# Interface chemistry of a minibinder against a Berkiella HPt domain-containing protein

The target was an HPt domain-containing protein from Berkiella.

Target sequence: MGSSVVSPNINTQLLNDFQVAFQKDLGELIELYLIDARKKFSNLLSALEAKNLENFTGAARELRRRSIDVGAISFSHSCLALEISTQEMRLEHLKKIVFQLEIQFNEVEEELLHIKAAHVAKIKKPF

Starting binder: SLKKMTKKAAKKLIKILRKIAKILDADVDVDDDEDDMDVAQRKLAKNLRKLLKKNAKEKDPKKRRKALRAMLDFKDAWIDALFDN

In silico complex, binder last:
């Protein structure tokens, strides 16, 4: 049995510090996510054209992780499905899935922009 | 349950932490040659908390965004070190 010194303050404090820091930067986090997500879609298509499944899987993994950071859980699950599908699918099928994923992303983007706008309005309240 | 961090994972985290510090014009107290991973883990957490506080006060939006990206890289590497090794 591997015994470790349990230090809840160290591990819990790190996670808490991330939560606190990212809450203050919510609008910037959303902006960063949207910029990075569009770049990752370009990377997915480039990786397919180059037949570089490692880069393709890496881009899908990054989309999954960043989507969790902004709370886009359903889209994150779609990214996971893409990430694990690279072992079984032909190039043309993967391109179709990437296209469908981008359509789903447009809906996520609209929702995130709404959340960002509501956040900015909230912090500008005069009272 | 959390796994004990390997020396390889700690070195990766130190590298990212130093990148964040450079972006924010800050210093960090971390050692590449630390053999006690509990000590290394505590030092990594302490220095990250310092950098998070500094980033929250950073007025340059380009620096804040760049540091934020590196902090996400740190978070991912930390989670990988604790769960995936």
């Amino acid at each position: 049995m591997g015994s470790s010194v349990v230090s809840p303050n160290i591990n819990t404090q790190l996670l808490n510090d991330f939560q606190v820091a990212f809450q203050k930067d919510l609008g910037e986090l959303i902006e960063l996510y949207l910029i990075d997500a569009r770049k990752k879609f370009s990377n997915l298509l480039s990786a397919l054209e180059a037949k570089n499944l490692e880069n393709f899987t890496g881009a899908a993994r990054e989309l999954r992780r960043r989507s969790i950071d902004v709370g886009a859980i359903s889209f994150s699950h779609s990214c996971l499905a893409l990430e694990i599908s690279t072992q079984e699918m032909r190039l043309e099928h993967l391109k179709k899935i990437v296209f469908q994923l981008e359509i789903q992303f447009n809906e996520v983007e609209e929702e995130l922009l709404h959340i960002k706008a509501a956040h900015v309005a909230k912090i500008k309240k005069p009272f | 349950s959390l796994k004990k961090m390997t020396k390889k994972a700690a070195k990766k985290l130190i590298k990212i932490l130093r990148k964040i510090a450079k972006i924010l014009d800050a210093d960090v107290d971390v050692d590449d040659d630390e053999d006690d991973m509990d000590v290394a883990q505590r030092k990594l957490a302490k220095n990250l908390r310092k950098l998070l506080k500094k980033n929250a006060k950073e007025k340059d939006p380009k620096k804040r965004r760049k540091a934020l990206r590196a902090m996400l890289d740190f978070k991912d590497a930390w989670i990988d070190a604790l769960f995936d090794n």

All structures and binding outcomes were predictions, with no measurements behind them.

## Helix 3 charges and helix 2 packing

The first round made the swaps Lys66Glu + Ile79Glu in binder helix 3, where neither residue had a steady target partner. Predicted binding was improved, and this design became the current lead. Glu79 lay against target Leu15 and formed a salt bridge with target Arg65, while Glu66 stayed unengaged. The new charge pair was the likelier cause, although the swaps were not separated.

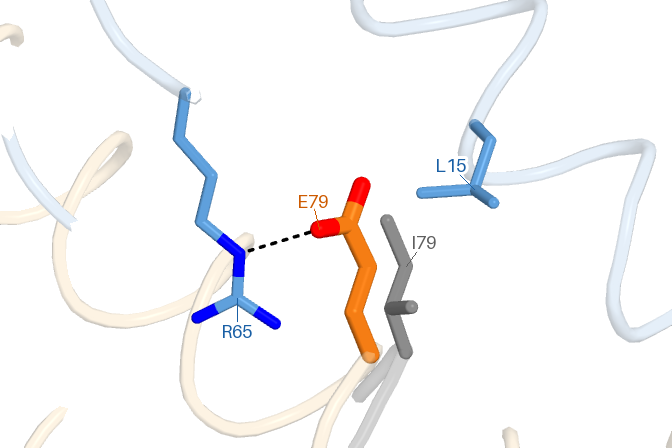
Ile79Glu beside target Leu15 and Arg65, with the old side chain gray, the new one orange and target residues blue. Each close-up shows one of several predicted models, with close polar atoms joined by dashes; the discussion ignores those that don't recur across predictions.

Arg65Ala + Glu79Leu replaced that glutamate along with the binder's own Arg65, which paired with target Glu28 and Glu31 and touched Leu32. The modelled interaction got much weaker. No reliable pose emerged, plausibly because nonpolar side chains could sustain neither set of salt bridges.

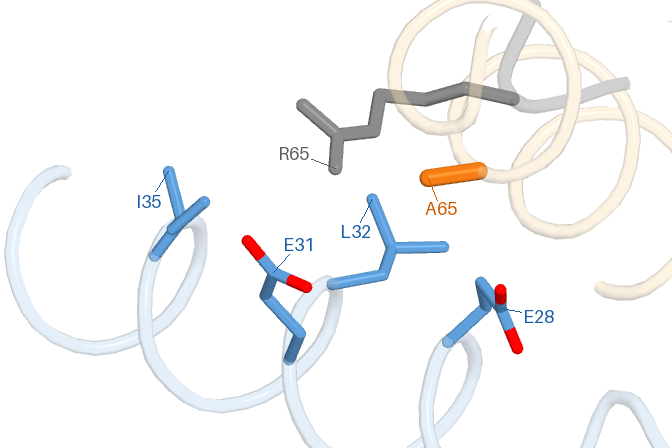
Binder Arg65Ala with target Glu28, Glu31, Leu32 and Ile35.

On helix 2, Gln41Val + Arg42Lys + Leu48Ala altered, respectively, a hydrogen bond to target Asn11, a contact with Ile10, and packing against Leu14 and Phe18. Predicted binding was essentially unchanged, and the swaps were not kept. The hydrogen bond disappeared and Ala48 reached only Leu14, but Lys42 still touched Ile10. New packing elsewhere, including binder Ala45 against Ile10, may have compensated.

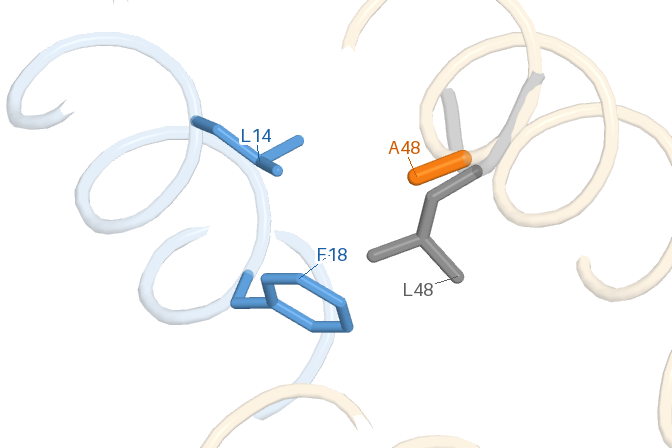
Leu48Ala with target Leu14 and Phe18.

## The middle of helix 3

Round four combined Arg49Tyr + Lys75Ile + Leu82Tyr. Arg49 had paired with target Asp17 and Leu82 had touched Asn11, while Lys75 lay across target Leu15, Phe18 and Phe22 to reach Asp69. The variant was predicted to bind far worse and could not be placed with confidence. Losing both positive charges probably contributed; isoleucine offers lysine's nonpolar surface without its reach or charged tip.

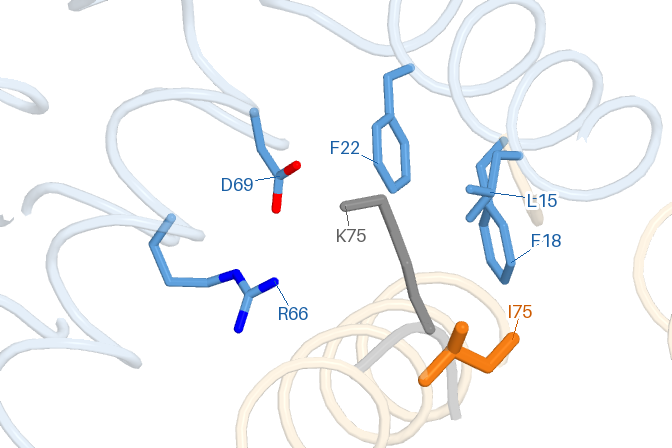
Lys75Ile overlaid on the earlier pose, with target Leu15, Phe18, Phe22 and Asp69.

Gln41Glu + Asp76Leu changed the hydrogen-bond partner of target Asn11 and an aspartate that bridged target Arg65 and Arg66. The pair was expected to hurt considerably. Glu41 preserved its hydrogen bond, whereas Leu76 merely rested against target Arg65, making the missing carboxylate the main suspect.

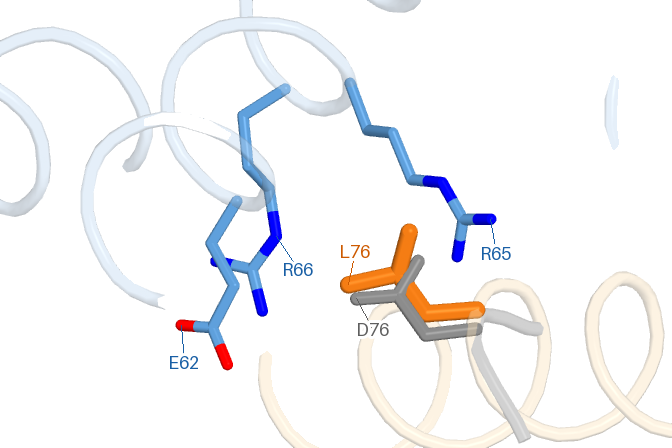
Asp76Leu with target Glu62, Arg65 and Arg66.

Leu2Phe + Lys75Arg revisited the lysine, together with a loop residue touching target Pro8 and Asn11. Predicted binding was reduced. Phe2 added a contact with target Thr12, and Arg75 kept the Asp69 salt bridge but lost Phe22. Charge alone may therefore have been insufficient, with the slimmer lysine better suited to this aromatic surface.

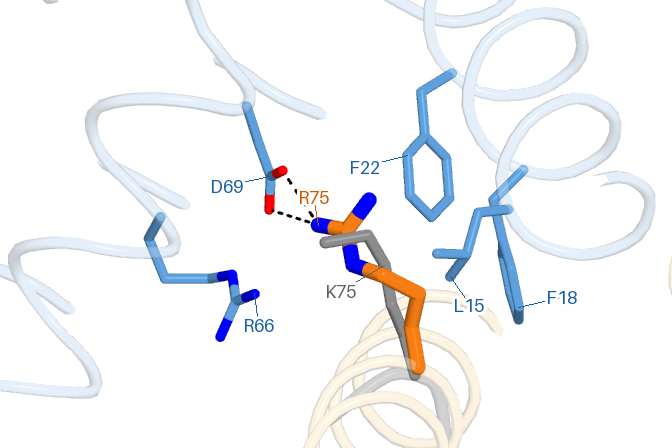
Lys75Arg with target Phe18, Phe22 and Asp69.

## Helix 2 and the acids of helix 3

Round seven introduced Asp38His + Ala45Leu on helix 2, where Asp38 touched target Val6 and Ala45 grazed Leu14. The modelled interaction weakened. His38 met target Ser3, and Leu45 contacted Ile10, Gln13 and Leu14, but binder Gln41 lost its hydrogen bond to Asn11. The added bulk may have displaced neighbouring contacts.

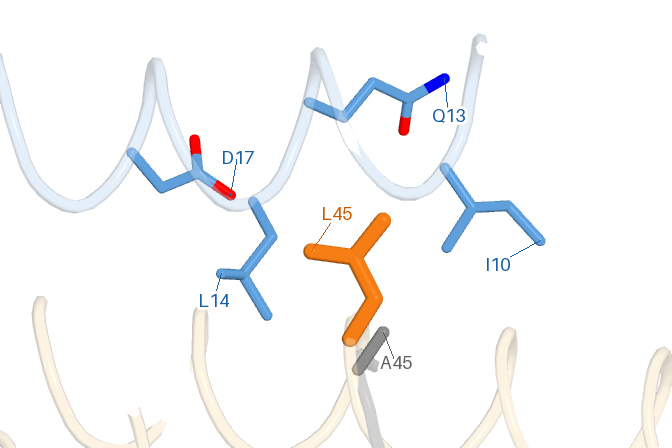
Ala45Leu with target Ile10, Gln13 and Leu14.

Arg49Thr + Glu79Asp + Leu82Gly shortened the salt-bridge partners of target Asp17 and Arg65 and removed a side chain touching Asn11. Predicted binding stayed about level, so the current lead stood. Thr49 hydrogen-bonded to Asp17, Asp79 made only marginal contact, and Gly82 had no steady partner. The threonine's hydrogen bond, and another from binder Trp78 to target Asn11, possibly offset the losses.

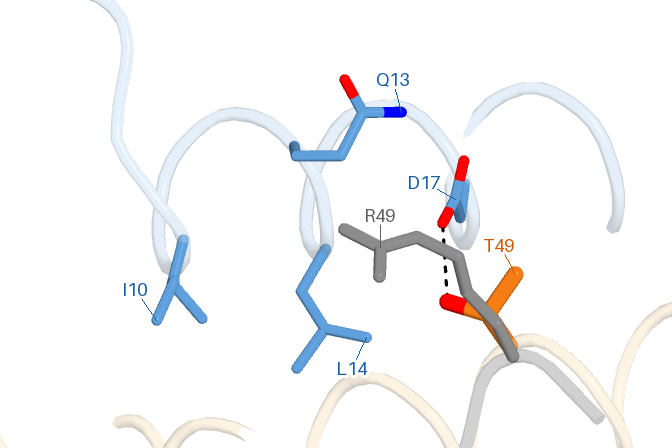
Arg49Thr with target Ile10, Gln13, Leu14 and Asp17.

Next, Arg49Val + Asp76Gln neutralised the partners of target Asp17 and of target Arg65 and Arg66. This was predicted to weaken binding. Val49 touched Asp17 without a polar bond, while Gln76 met target Glu62 and hydrogen-bonded to Arg66. Neutral contacts apparently substituted poorly for salt bridges, even though binder Glu79 gained one with Arg66.

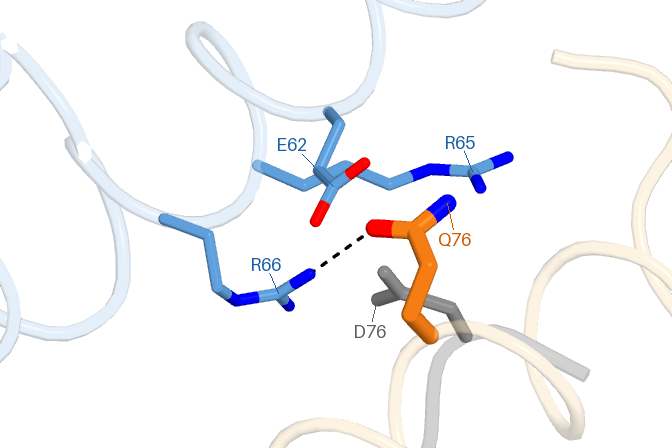
Asp76Gln with target Glu62, Arg65 and Arg66.

Leu52Thr + Glu79Asp replaced a helix 2 leucine lying against target Asp17 and Phe18, and again shortened the acid paired with target Arg65. The design was predicted to bind worse. Thr52 only brushed target Ala21, and Asp79 scarcely reached the arginine. Since Asp79 had been tolerated in round eight, lost hydrophobic cover over Phe18 seemed the better explanation.

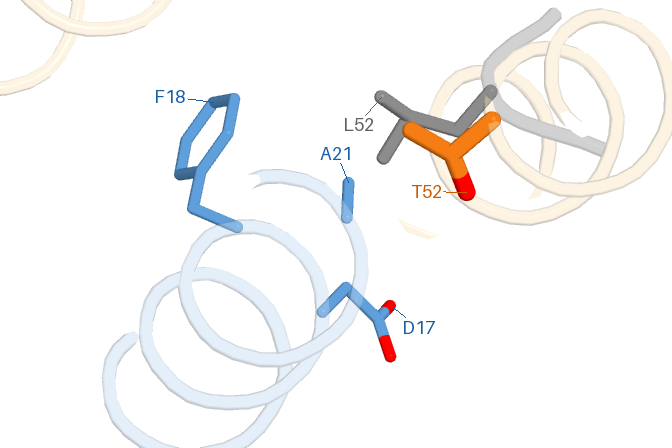
Leu52Thr with target Asp17, Phe18 and Ala21.

Round eleven tested Leu48Met + Asn55Gln on helix 2, where Leu48 sat against target Leu14 and Phe18 and Asn55 lacked a steady contact. The modelled interaction got stronger, and both swaps entered the current lead. Met48 retained both partners, Gln55 just reached target Asp25, and binder Ala45 settled against Ile10. Flexible methionine may have eased packing, although glutamine's extra length could also have helped.

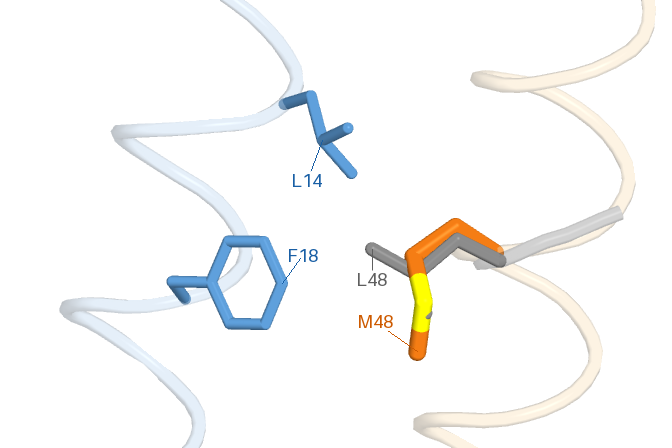
Leu48Met with target Leu14 and Phe18.

## The aromatic patch and its charged flanks

Phe74Met + Lys75Ala changed two helix 3 residues covering target Phe18, with the lysine also engaging Leu15, Phe22 and Asp69. Predicted binding was sharply reduced, and no dependable complex was obtained. Alanine could supply neither lysine's long stem nor its charge, a reading consistent with earlier swaps there, though removing Phe74 may have added to the loss.

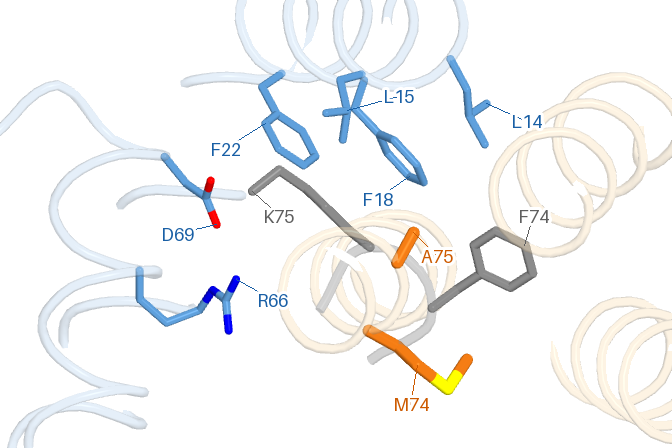
Phe74Met + Lys75Ala overlaid on the earlier pose, with target Phe18, Phe22 and Asp69.

Arg42Asn + Asp80Leu replaced a helix 2 contact with target Ile10 and a helix 3 salt bridge to target Arg65. The combination was expected to hurt. Asn42 hardly reached Ile10, and Leu80 only skimmed target Arg61 and Arg65. Either the reduced packing or the loss of an acid facing these arginines could have been responsible.

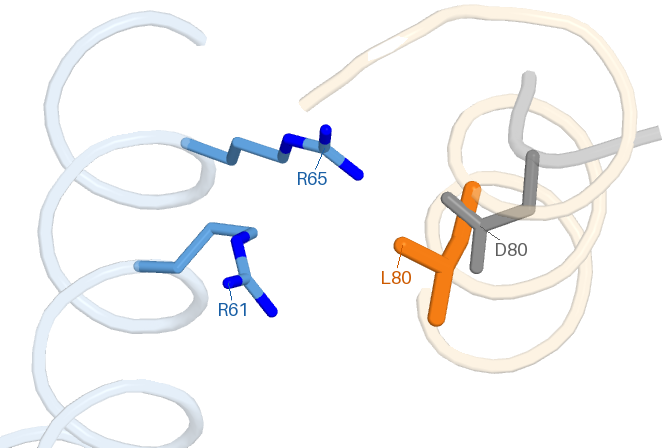
Asp80Leu with target Arg61 and Arg65.

In Arg65Lys + Met71Tyr, the binder's arginine had bridged target Glu28 and Glu31, while its helix 3 neighbour Met71 grazed Phe18. The modelled interaction got weaker. Tyr71 contacted target Phe18 and Phe22, but Lys65 paired only with Glu31. Arginine's broad charged group probably spanned the acids better, though tyrosine may also have crowded the patch.

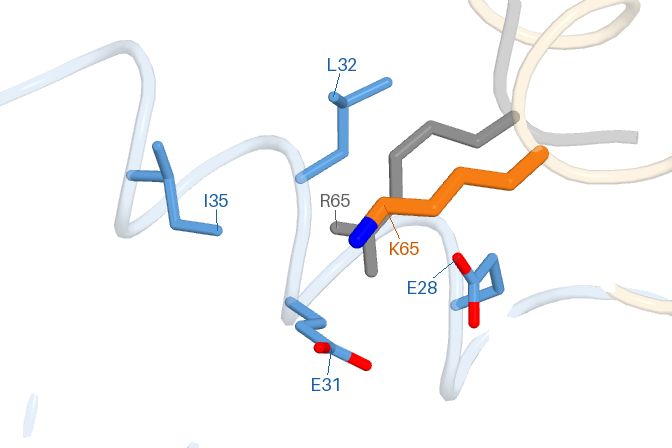
Binder Arg65Lys with target Glu28, Glu31, Leu32 and Ile35.

Ala9Glu + Met71Ile changed the same loosely engaged methionine and a helix 1 alanine without steady target contact. This was predicted to strengthen binding, and both swaps were carried forward. Glu9 remained unengaged, whereas Ile71 packed against target Phe18, suggesting that a compact, branched hydrophobic side chain suited the ring.

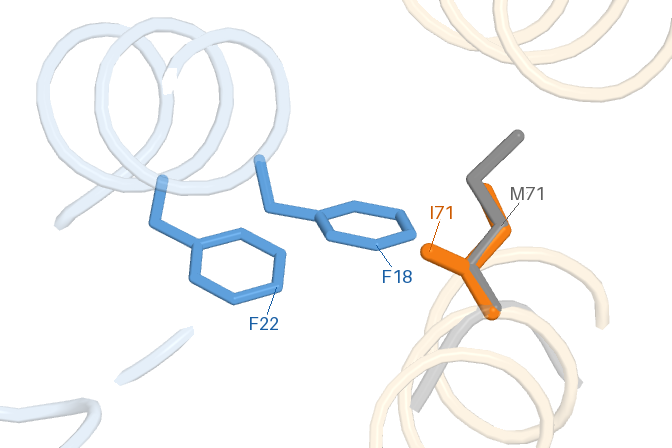
Met71Ile with target Phe18 and Phe22.

## The binder's termini and the target's basic patch

Leu2Lys + Asp76Glu + Glu79Asp altered a loop residue grazing target Asn9 and two acids paired with target Arg65, of which Asp76 also bridged Arg66. Predicted binding was improved, giving a new current lead. Lys2 only brushed target Asn11, but Glu76 now reached target Lys40 and Asp79 took over Arg66, despite lying near target Glu62 and Asp69, respectively. Asp79 had accompanied no gain earlier, so the acids may have worked jointly.

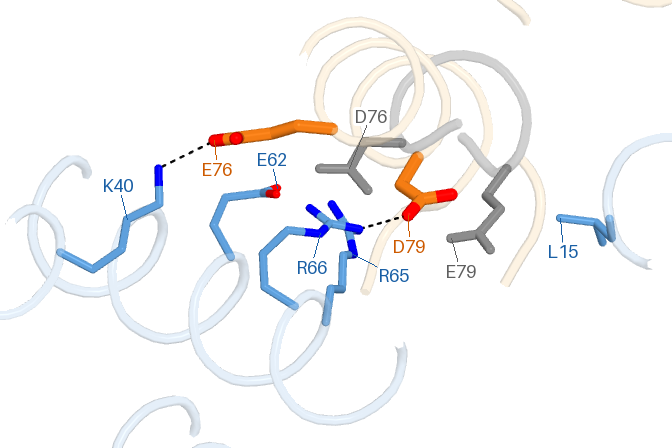
Asp76Glu + Glu79Asp with target Lys40, Glu62, Arg65 and Arg66.

Ala45Leu + Asn85Leu replaced the alanine against target Ile10 and the terminal loop residue, which made a backbone hydrogen bond to target Arg64. The variant was predicted to bind much worse. Leu85 bonded to target Arg65 instead, and Leu45 added Leu14 while binder Gln41 again lost Asn11. Crowding at position 45 was plausible, but the contacts did not explain so large a drop.

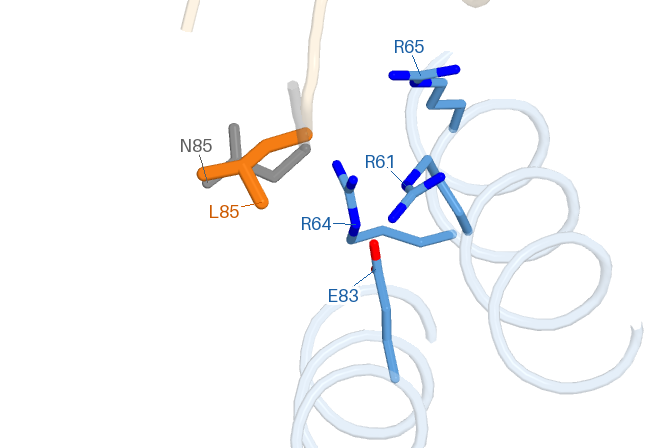
Asn85Leu with target Arg61, Arg64, Arg65 and Glu83.

## The interface as a whole

The best design came from round sixteen and was predicted to bind far better than the start. It carried Leu2Lys + Ala9Glu + Leu48Met + Asn55Gln + Lys66Glu + Met71Ile + Asp76Glu + Ile79Asp.

Final binder: SKKKMTKKEAKKLIKILRKIAKILDADVDVDDDEDDMDVAQRKLAKNMRKLLKKQAKEKDPKKRREALRAILDFKEAWDDALFDN

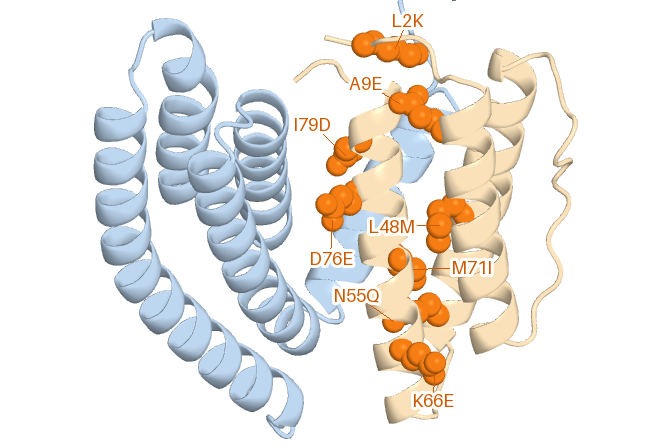
The final complex, with the target pale blue, the binder pale orange and side chains differing from the start as orange spheres.

The predictions favored hydrophobic cover over target Leu14, Phe18, Phe22 and Leu32, supplied by binder Met48, Leu52, Leu68, Ile71, Leu72, Phe74 and Trp78. Around it they favored lysine at 75 reaching target Asp69, arginine at 65 spanning target Glu28 and Glu31, a polar partner at 49 for target Asp17, and acids at 76, 79 and 80 near the target's basic patch. Although every swap was judged in combination, the predictions argued against replacing binder Lys75, neutralising those acids, making position 52 small and polar, or enlarging Ala45 to leucine.